Editing a nanobody against an Aspergillus transglycosylase SLT domain-containing protein

The target sequence, possibly a single domain of this protein: MKLSHTAILLFTIFQSSLAIPEKRADDPATIAAIKVMAHRMVKNGESYNCLAAIIDRQSGWDYEAKNPSSGAYGLFQAYPPDRMASAGGDWKTNPETQLEWGLDYIRSRHRTACAAWKTLKETGSW

The starting nanobody: QVQLQESGGGLVQAGGSLRLSCAASGNIFSTSNSGWYRQAPGKEREFVAAIGSRGRTNYADSVKGRFTISRDNAKNTVYLQMNSLKPEDTAVYYCASGAGLYWGQGTQVTVSS

Here is the predicted structure of the unmutated complex.
Amino acid sequence: MKLSHTAILLFTIFQSSLAIPEKRADDPATIAAIKVMAHRMVKNGESYNCLAAIIDRQSGWDYEAKNPSSGAYGLFQAYPPDRMASAGGDWKTNPETQLEWGLDYIRSRHRTACAAWKTLKETGSW
Amino acid sequence: QVQLQESGGGLVQAGGSLRLSCAASGNIFSTSNSGWYRQAPGKEREFVAAIGSRGRTNYADSVKGRFTISRDNAKNTVYLQMNSLKPEDTAVYYCASGAGLYWGQGTQVTVSS
Repeated sequence: MKLSHTAILLFTIFQSSLAIPEKRADDPATIAAIKVMAHRMVKNGESYNCLAAIIDRQSGWDYEAKNPSSGAYGLFQAYPPDRMASAGGDWKTNPETQLEWGLDYIRSRHRTACAAWKTLKETGSW
Repeated sequence: QVQLQESGGGLVQAGGSLRLSCAASGNIFSTSNSGWYRQAPGKEREFVAAIGSRGRTNYADSVKGRFTISRDNAKNTVYLQMNSLKPEDTAVYYCASGAGLYWGQGTQVTVSS
């Protein structure tokens, strides 16, 4: 009835949270998780809808999206892409770091997501 | 417009410590992510450490456990405590904030063997 000694060790290993998110960046479940993360990261008084419109236009929520000509990268198509390192060194593979960068950019450059979205719609850049 | 100024660089023996400071002319560190980057001669600039506006820290693998980033919002200053320095840490160290809109002029760190 009781699990073997090996089963106890396997249970301990599985609890260690070493599971890598191996899902592709364009996978619908991955995109859904990033949308939830973005929604949590907006502060009271900030527009999730305008933030989401920017991300959708720029990358379709693919945090590994890369423009093959310019090298613009990630959720916001940052260019040059190493700008995102200001939010963390894991910017290539961590969508939370990309979101932190993008929110910081919006707040620093445009003050609000809706102002940033308006600029992107009107000029094609932001 | 925000200006950033690094200080605290210098010459130090391997195994030694330095503390870098980055002072901002405006109130930016409580609302923006900030970080340290370094560039050795002939090499590309590389990420060292970052602290988010909410206090989350991130470090390059090469400095984890040796360097600590911190922030004092009252002084509008971000710090990099560098311990157990190695000759390969020799570089100009830059502070950056505002999602890469603002950069300091850099401070030289030289670690002699």

The site comprised two helical stretches of the target, around Asp82 to Ala87 and Glu100 to Arg109, and a loop containing Gly88 and Gly89. The binder's framework residues Tyr37, Arg45 and Phe47 met the first stretch. Among its three binding loops, CDR1 and CDR3 converged on target Asp104, while CDR2 reached the glycine loop and nearby glutamates.

Residues are numbered sequentially along each chain, without an antibody numbering scheme. Every structure and outcome here was predicted, and none was measured. Each design was built from and compared with the best so far, called the reference, which at first was the starting nanobody.

1. Histidine in place of Ser32 in CDR1, together with serine in place of Gly100 in CDR3, was computed to be unfavorable. Ser32 had formed a hydrogen bond with target Asp104, while Gly100 had only grazed target Ser86. The edited binder could not be placed reliably, and neither edit could be blamed alone. Both were dropped.

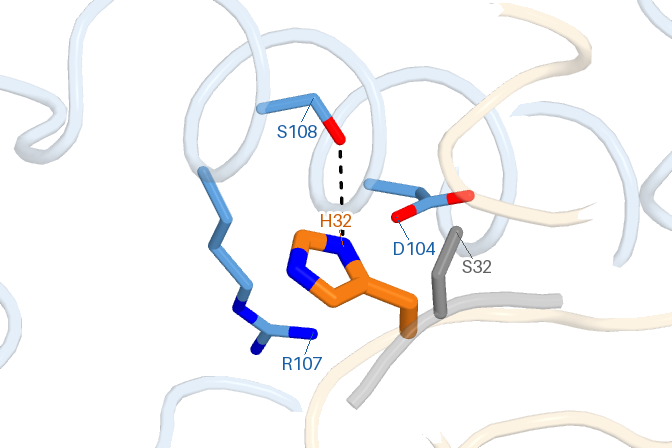
Histidine (orange) in place of binder Ser32 (gray), with target Asp104, Arg107 and Ser108 in blue. Only one of the repeated predictions is pictured each time, with dashes for its possible hydrogen bonds; the text follows the consensus of the predictions, so the two can differ.

2. Glutamate in place of Ser32 was computed to be strongly unfavorable, so serine stayed. No dependable model of the complex emerged. A longer, negatively charged side chain would plausibly be repelled by target Asp104, the carboxylate that had accepted serine's hydrogen bond.

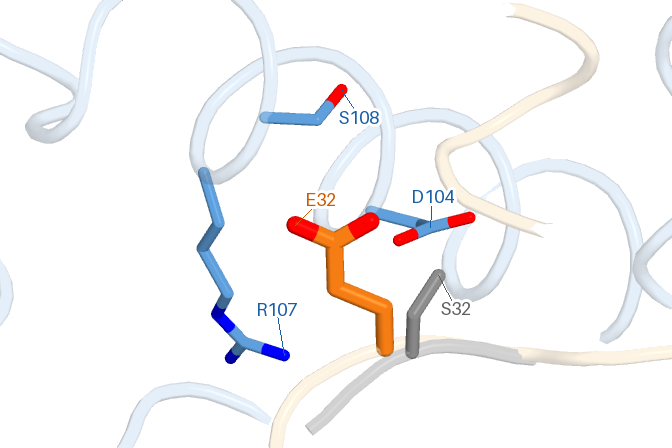
Glutamate in place of binder Ser32, with target Asp104, Arg107 and Ser108.

3. In CDR3, glutamine in place of Gly98 was computed to be highly unfavorable and was discarded. The glycine had made only glancing contact with target Asp104 and Ser108, and the new binding geometry was uncertain. The loop may have lacked room for a side chain, or needed a backbone shape that glycine adopts easily.

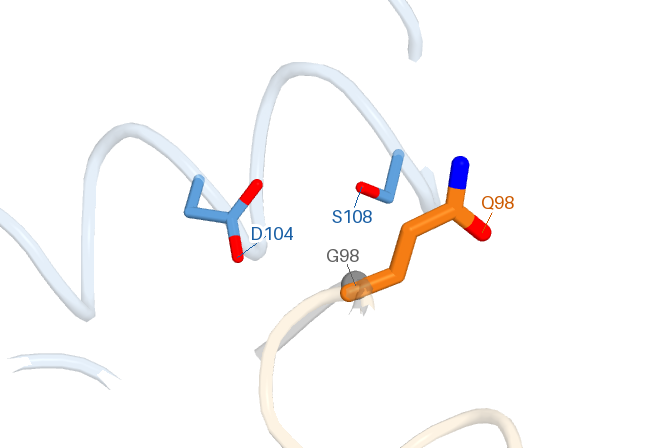
Glutamine in place of binder Gly98, with target Asp104 and Ser108.

4. With lysine in place of Arg54 in CDR2, the design was computed to be favorable and became the reference. Arginine had formed a salt bridge with target Glu100, whereas lysine, though also positive, found no lasting partner. Binder Asn33 also lost its packing against target Ala87, and binder Arg56 its hydrogen bond to target Thr97. These losses did not explain the gain.

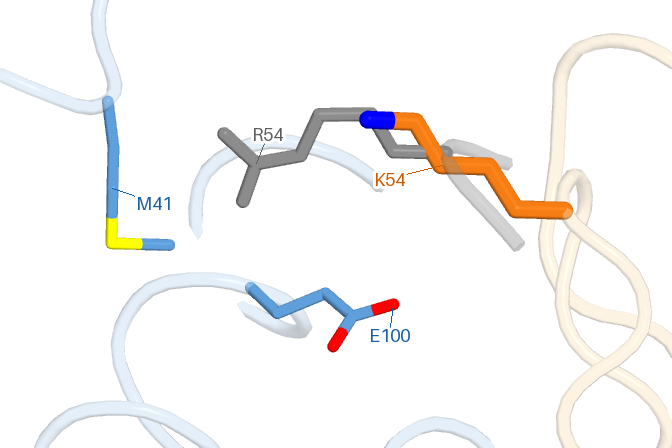
Lysine in place of binder Arg54, with target Met41 and Glu100.

5. Tyrosine in place of Gly100 in CDR3 was computed to be strongly unfavorable, and glycine was retained. In the reference it had just brushed target Arg83; with tyrosine, no trustworthy arrangement was found. A bulky ring may have crowded the interface or reshaped the loop.

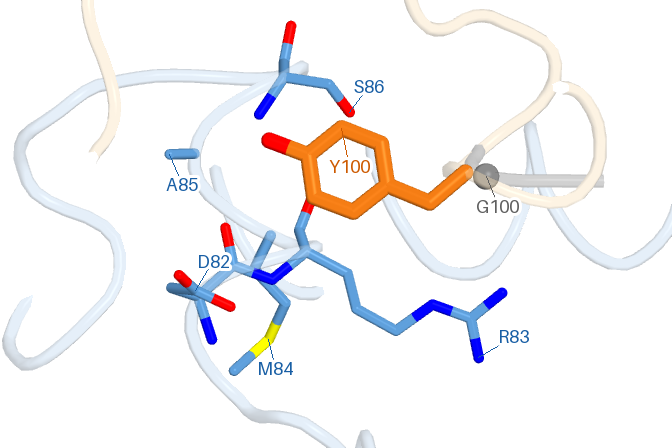
Tyrosine in place of binder Gly100, with target residues Asp82 through Ser86.

6. The next CDR3 edit, tyrosine in place of Leu101, was computed to be favorable and joined Lys54 in the reference. Leucine had rested against target Ser108 and Arg109. Tyrosine kept both contacts and also reached target Tyr105. Its broad aromatic ring probably covered this helix face better, outweighing a lost hydrogen bond between the backbone of binder Ala99 and target Arg83.

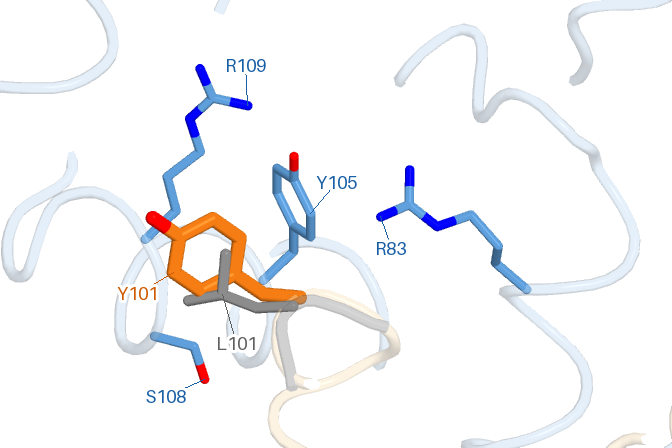
Tyrosine in place of binder Leu101, with target Arg83, Tyr105, Ser108 and Arg109.

7. In CDR1, tyrosine in place of Asn33 was computed to be unfavorable and was not kept. Tyrosine preserved the packing against target Ser86 and the backbone hydrogen bond to Asp104, and added packing against Ala87 and Asp104. Other contacts appeared too, including a salt bridge from binder Arg56 to target Glu100. However, binder Ser32 lost its bond to target Asp104, and binder Tyr101 its contact with target Ser108. Accommodating the ring may have cost more than it added.

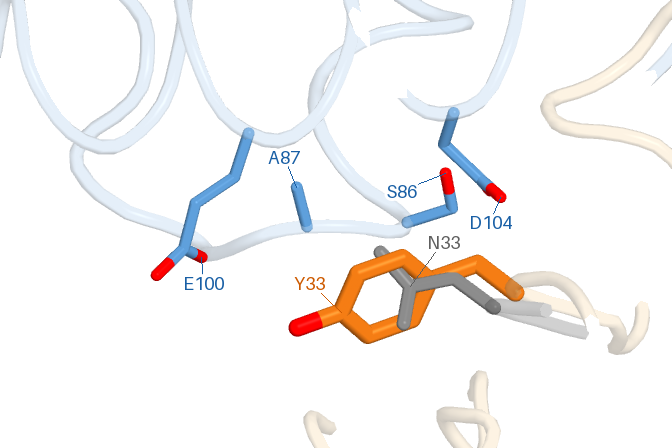
Tyrosine in place of binder Asn33, with target Ser86, Ala87, Glu100 and Asp104.

8. Arginine in place of Tyr101 in CDR3 was computed to be unfavorable by a wide margin, leaving the reference unchanged. The ring had lain across target Tyr105, Ser108 and Arg109, and without it the binder had no reliable placement. Losing that flat surface and bringing a positive charge near target Arg109 were both plausible causes.

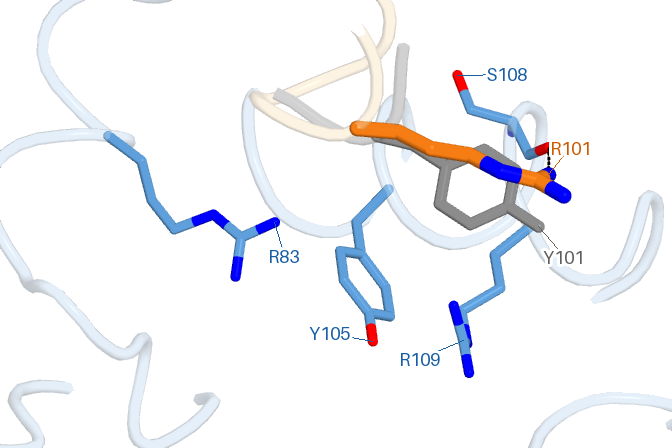
Arginine in place of binder Tyr101, with target Arg83, Tyr105, Ser108 and Arg109.

9. Aspartate in place of Ser32 in CDR1 was computed to be strongly unfavorable and was set aside. The complex was too uncertain to show what replaced the hydrogen bond to target Asp104. Both acidic side chains had now fared badly, consistent with repulsion from that carboxylate whatever their length.

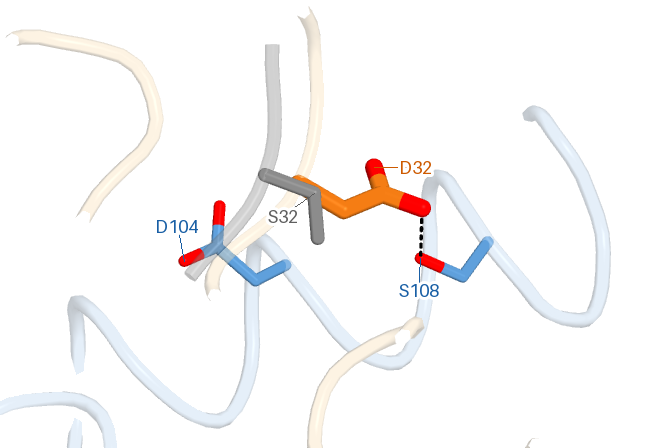
Aspartate in place of binder Ser32, with target Asp104 and Ser108.

10. For leucine in place of Asn58 in CDR2, the effect was computed to be highly unfavorable, so asparagine remained. Its amide had hydrogen-bonded to the target backbone at Ala85 and Gly89 while lying against Gly88. The new design yielded no convincing complex. Leucine is similar in size but cannot form side-chain hydrogen bonds, which suggested that this patch needed a polar partner.

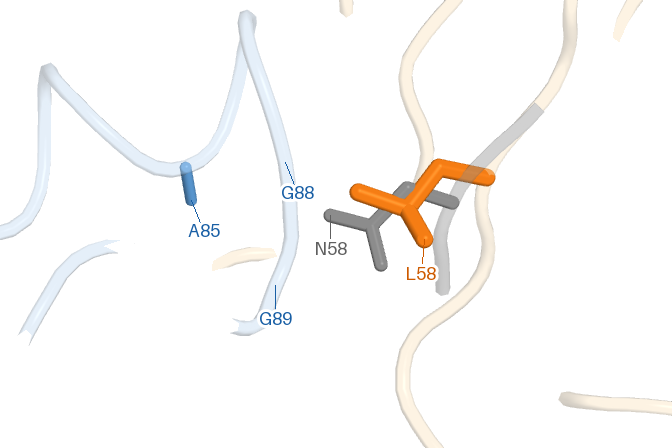
Leucine in place of binder Asn58, with target Ala85, Gly88 and Gly89.

11. Asparagine in place of Ser32 was computed to be strongly unfavorable and was dropped. The side chain's hydrogen bond moved from target Asp104 to Ser108. Binder Ala99 gained backbone bonds to target Arg83 and Asp104, but binder Tyr101 lost contact with target Tyr105. Polarity alone was apparently insufficient at position 32, where length and bonding partner seemed to matter.

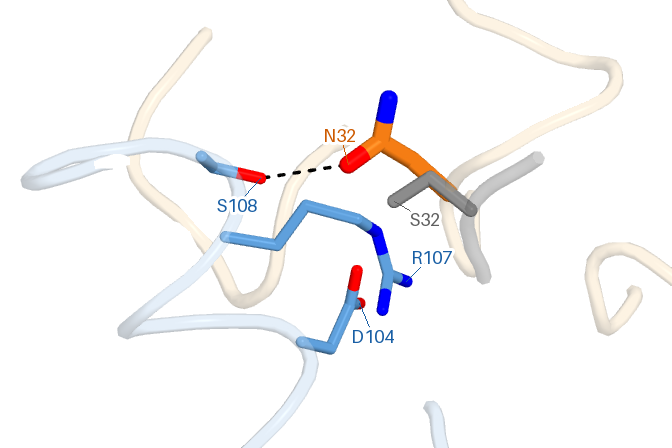
Asparagine in place of binder Ser32, with target Asp104, Arg107 and Ser108.

12. With threonine in place of Ser32, the design was computed to be highly unfavorable, and the reference stood. Threonine touched target Asp104 but no longer hydrogen-bonded to it. Binder Ala99 gained a backbone bond to that aspartate, while binder Tyr101 lost its packing against target Ser108. Threonine retains a hydroxyl, so its extra methyl group may have prevented that hydroxyl from pointing as serine's had.

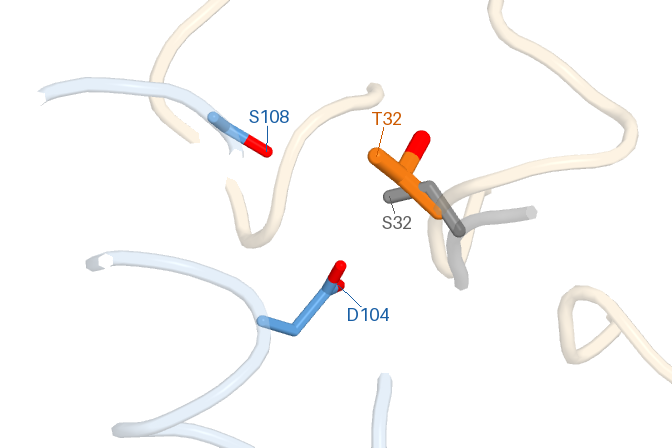
Threonine in place of binder Ser32, with target Asp104 and Ser108.

13. Asparagine in place of Gly52 in CDR2, combined with glycine in place of Ala99 in CDR3, was computed to be strongly favorable. Both edits entered the reference. Position 52 went from no stable contact to a light touch on target Ser86 and Ala87. Position 99 gave up packing against target Trp101, Asp104 and Tyr105, kept its backbone hydrogen bond to Trp101 and added one to Asp104. Binder Asn33 gained packing against target Ala87 and Asp104, plus a side-chain hydrogen bond to the latter. Removing alanine's methyl group may have let the loops settle around that aspartate, but neither edit was tried alone, so the credit could not be divided.

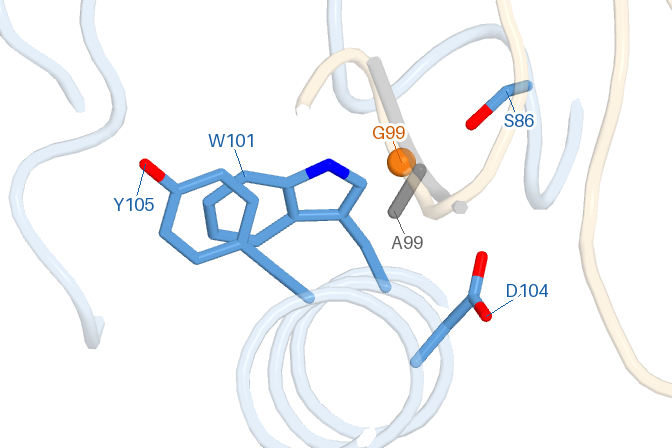
Glycine in place of binder Ala99, with target Ser86, Trp101, Asp104 and Tyr105.

14. Phenylalanine in place of Tyr102 in CDR3 was computed to be roughly neutral, and the reference kept tyrosine. Removing the hydroxyl exchanged a hydrogen bond to the backbone of target Ser108 for packing against the same residue. Either the bond contributed little or the packing made up for it.

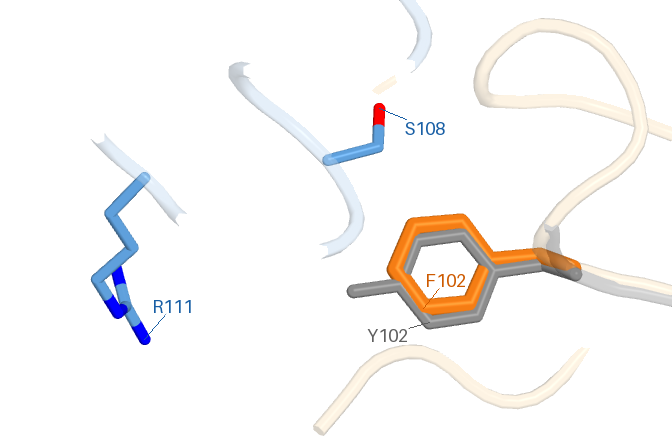
Phenylalanine in place of binder Tyr102, with target Ser108 and Arg111.

15. Together, tyrosine in place of Asn33 and serine in place of Asn58 were computed to be strongly unfavorable, and neither was kept. Position 33 traded its side-chain hydrogen bond to target Asp104 for one to Glu100. The shorter Ser58 lost the bond to the backbone of target Ala85 and only skimmed the glycine loop. Binder Tyr37 and Gly99 gained hydrogen bonds to target Arg83, but binder Thr31 lost its backbone bond to target Arg107, and binder Tyr101 its contact with target Ser108. Either edit, or both, could have been responsible.

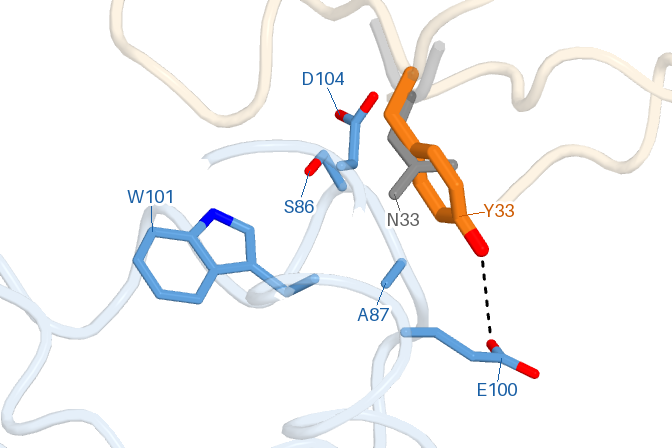
Tyrosine in place of binder Asn33, with target Ser86, Ala87, Glu100, Trp101 and Asp104.

16. In CDR3, glutamine in place of Gly98 with glutamate in place of Gly99 was computed to be highly unfavorable, so both glycines stayed. Gly98 had lightly touched target Asp104, Tyr105 and Ser108, and the Gly99 backbone had bonded to target Trp101 and Asp104. The new contacts could not be modelled reliably. The glutamine had already fared badly alone, and glutamate may have added crowding and repulsion near target Asp104.

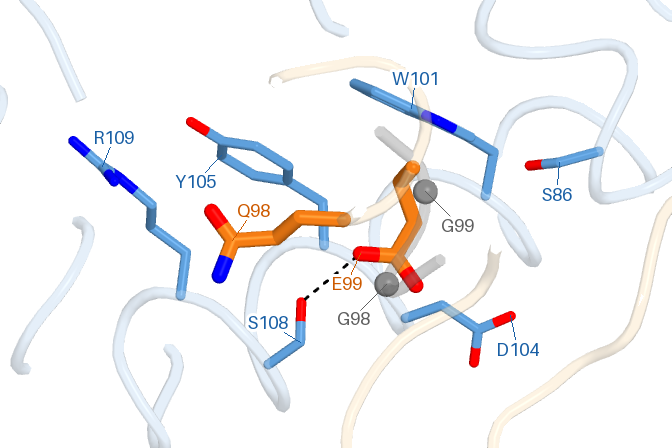
Glutamine in place of binder Gly98 and glutamate in place of Gly99, with target residues including Trp101, Asp104, Tyr105 and Ser108.

The best design overall was design 13, computed to be far more favorable than the start, with a confidently predicted interface. It carried asparagine in place of Gly52, lysine in place of Arg54, glycine in place of Ala99 and tyrosine in place of Leu101.

Its sequence: QVQLQESGGGLVQAGGSLRLSCAASGNIFSTSNSGWYRQAPGKEREFVAAINSKGRTNYADSVKGRFTISRDNAKNTVYLQMNSLKPEDTAVYYCASGGGYYWGQGTQVTVSS

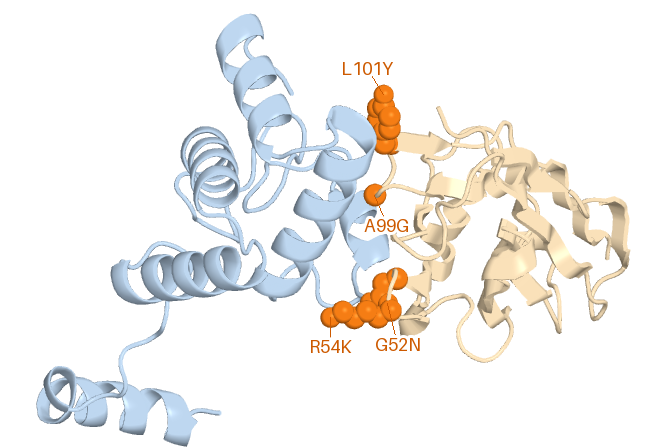
The whole final complex, with the target pale blue, the binder pale orange and the side chains that differ from the start as orange spheres.

Against this target, the predictions favored compact hydrogen-bond donors gathered around its Asp104: the binder's Ser32, Asn33 and the backbone of Gly99. Serine outperformed every replacement tried at position 32, even threonine, and asparagine outperformed tyrosine at 33. In CDR3 they favored glycines at 98 to 100, although Gly99 was assessed only alongside Asn52. They preferred tyrosine at binder position 101, spread over target Tyr105, Ser108 and Arg109, and accepted either tyrosine or phenylalanine at 102.

In CDR2 they favored asparagine at 58, with the polarity and reach to bond to the target backbone, and lysine over arginine at 54, for no evident reason. Framework Tyr37, Arg45 and Phe47 met target Asp82 in the final model but were never varied. The predictions argued against acidic side chains near target Asp104, bulk in the binder's glycine run, arginine at binder position 101 and leucine at 58. Extra contacts did not help when the side-chain hydrogen bonds to target Asp104 were disturbed along the way.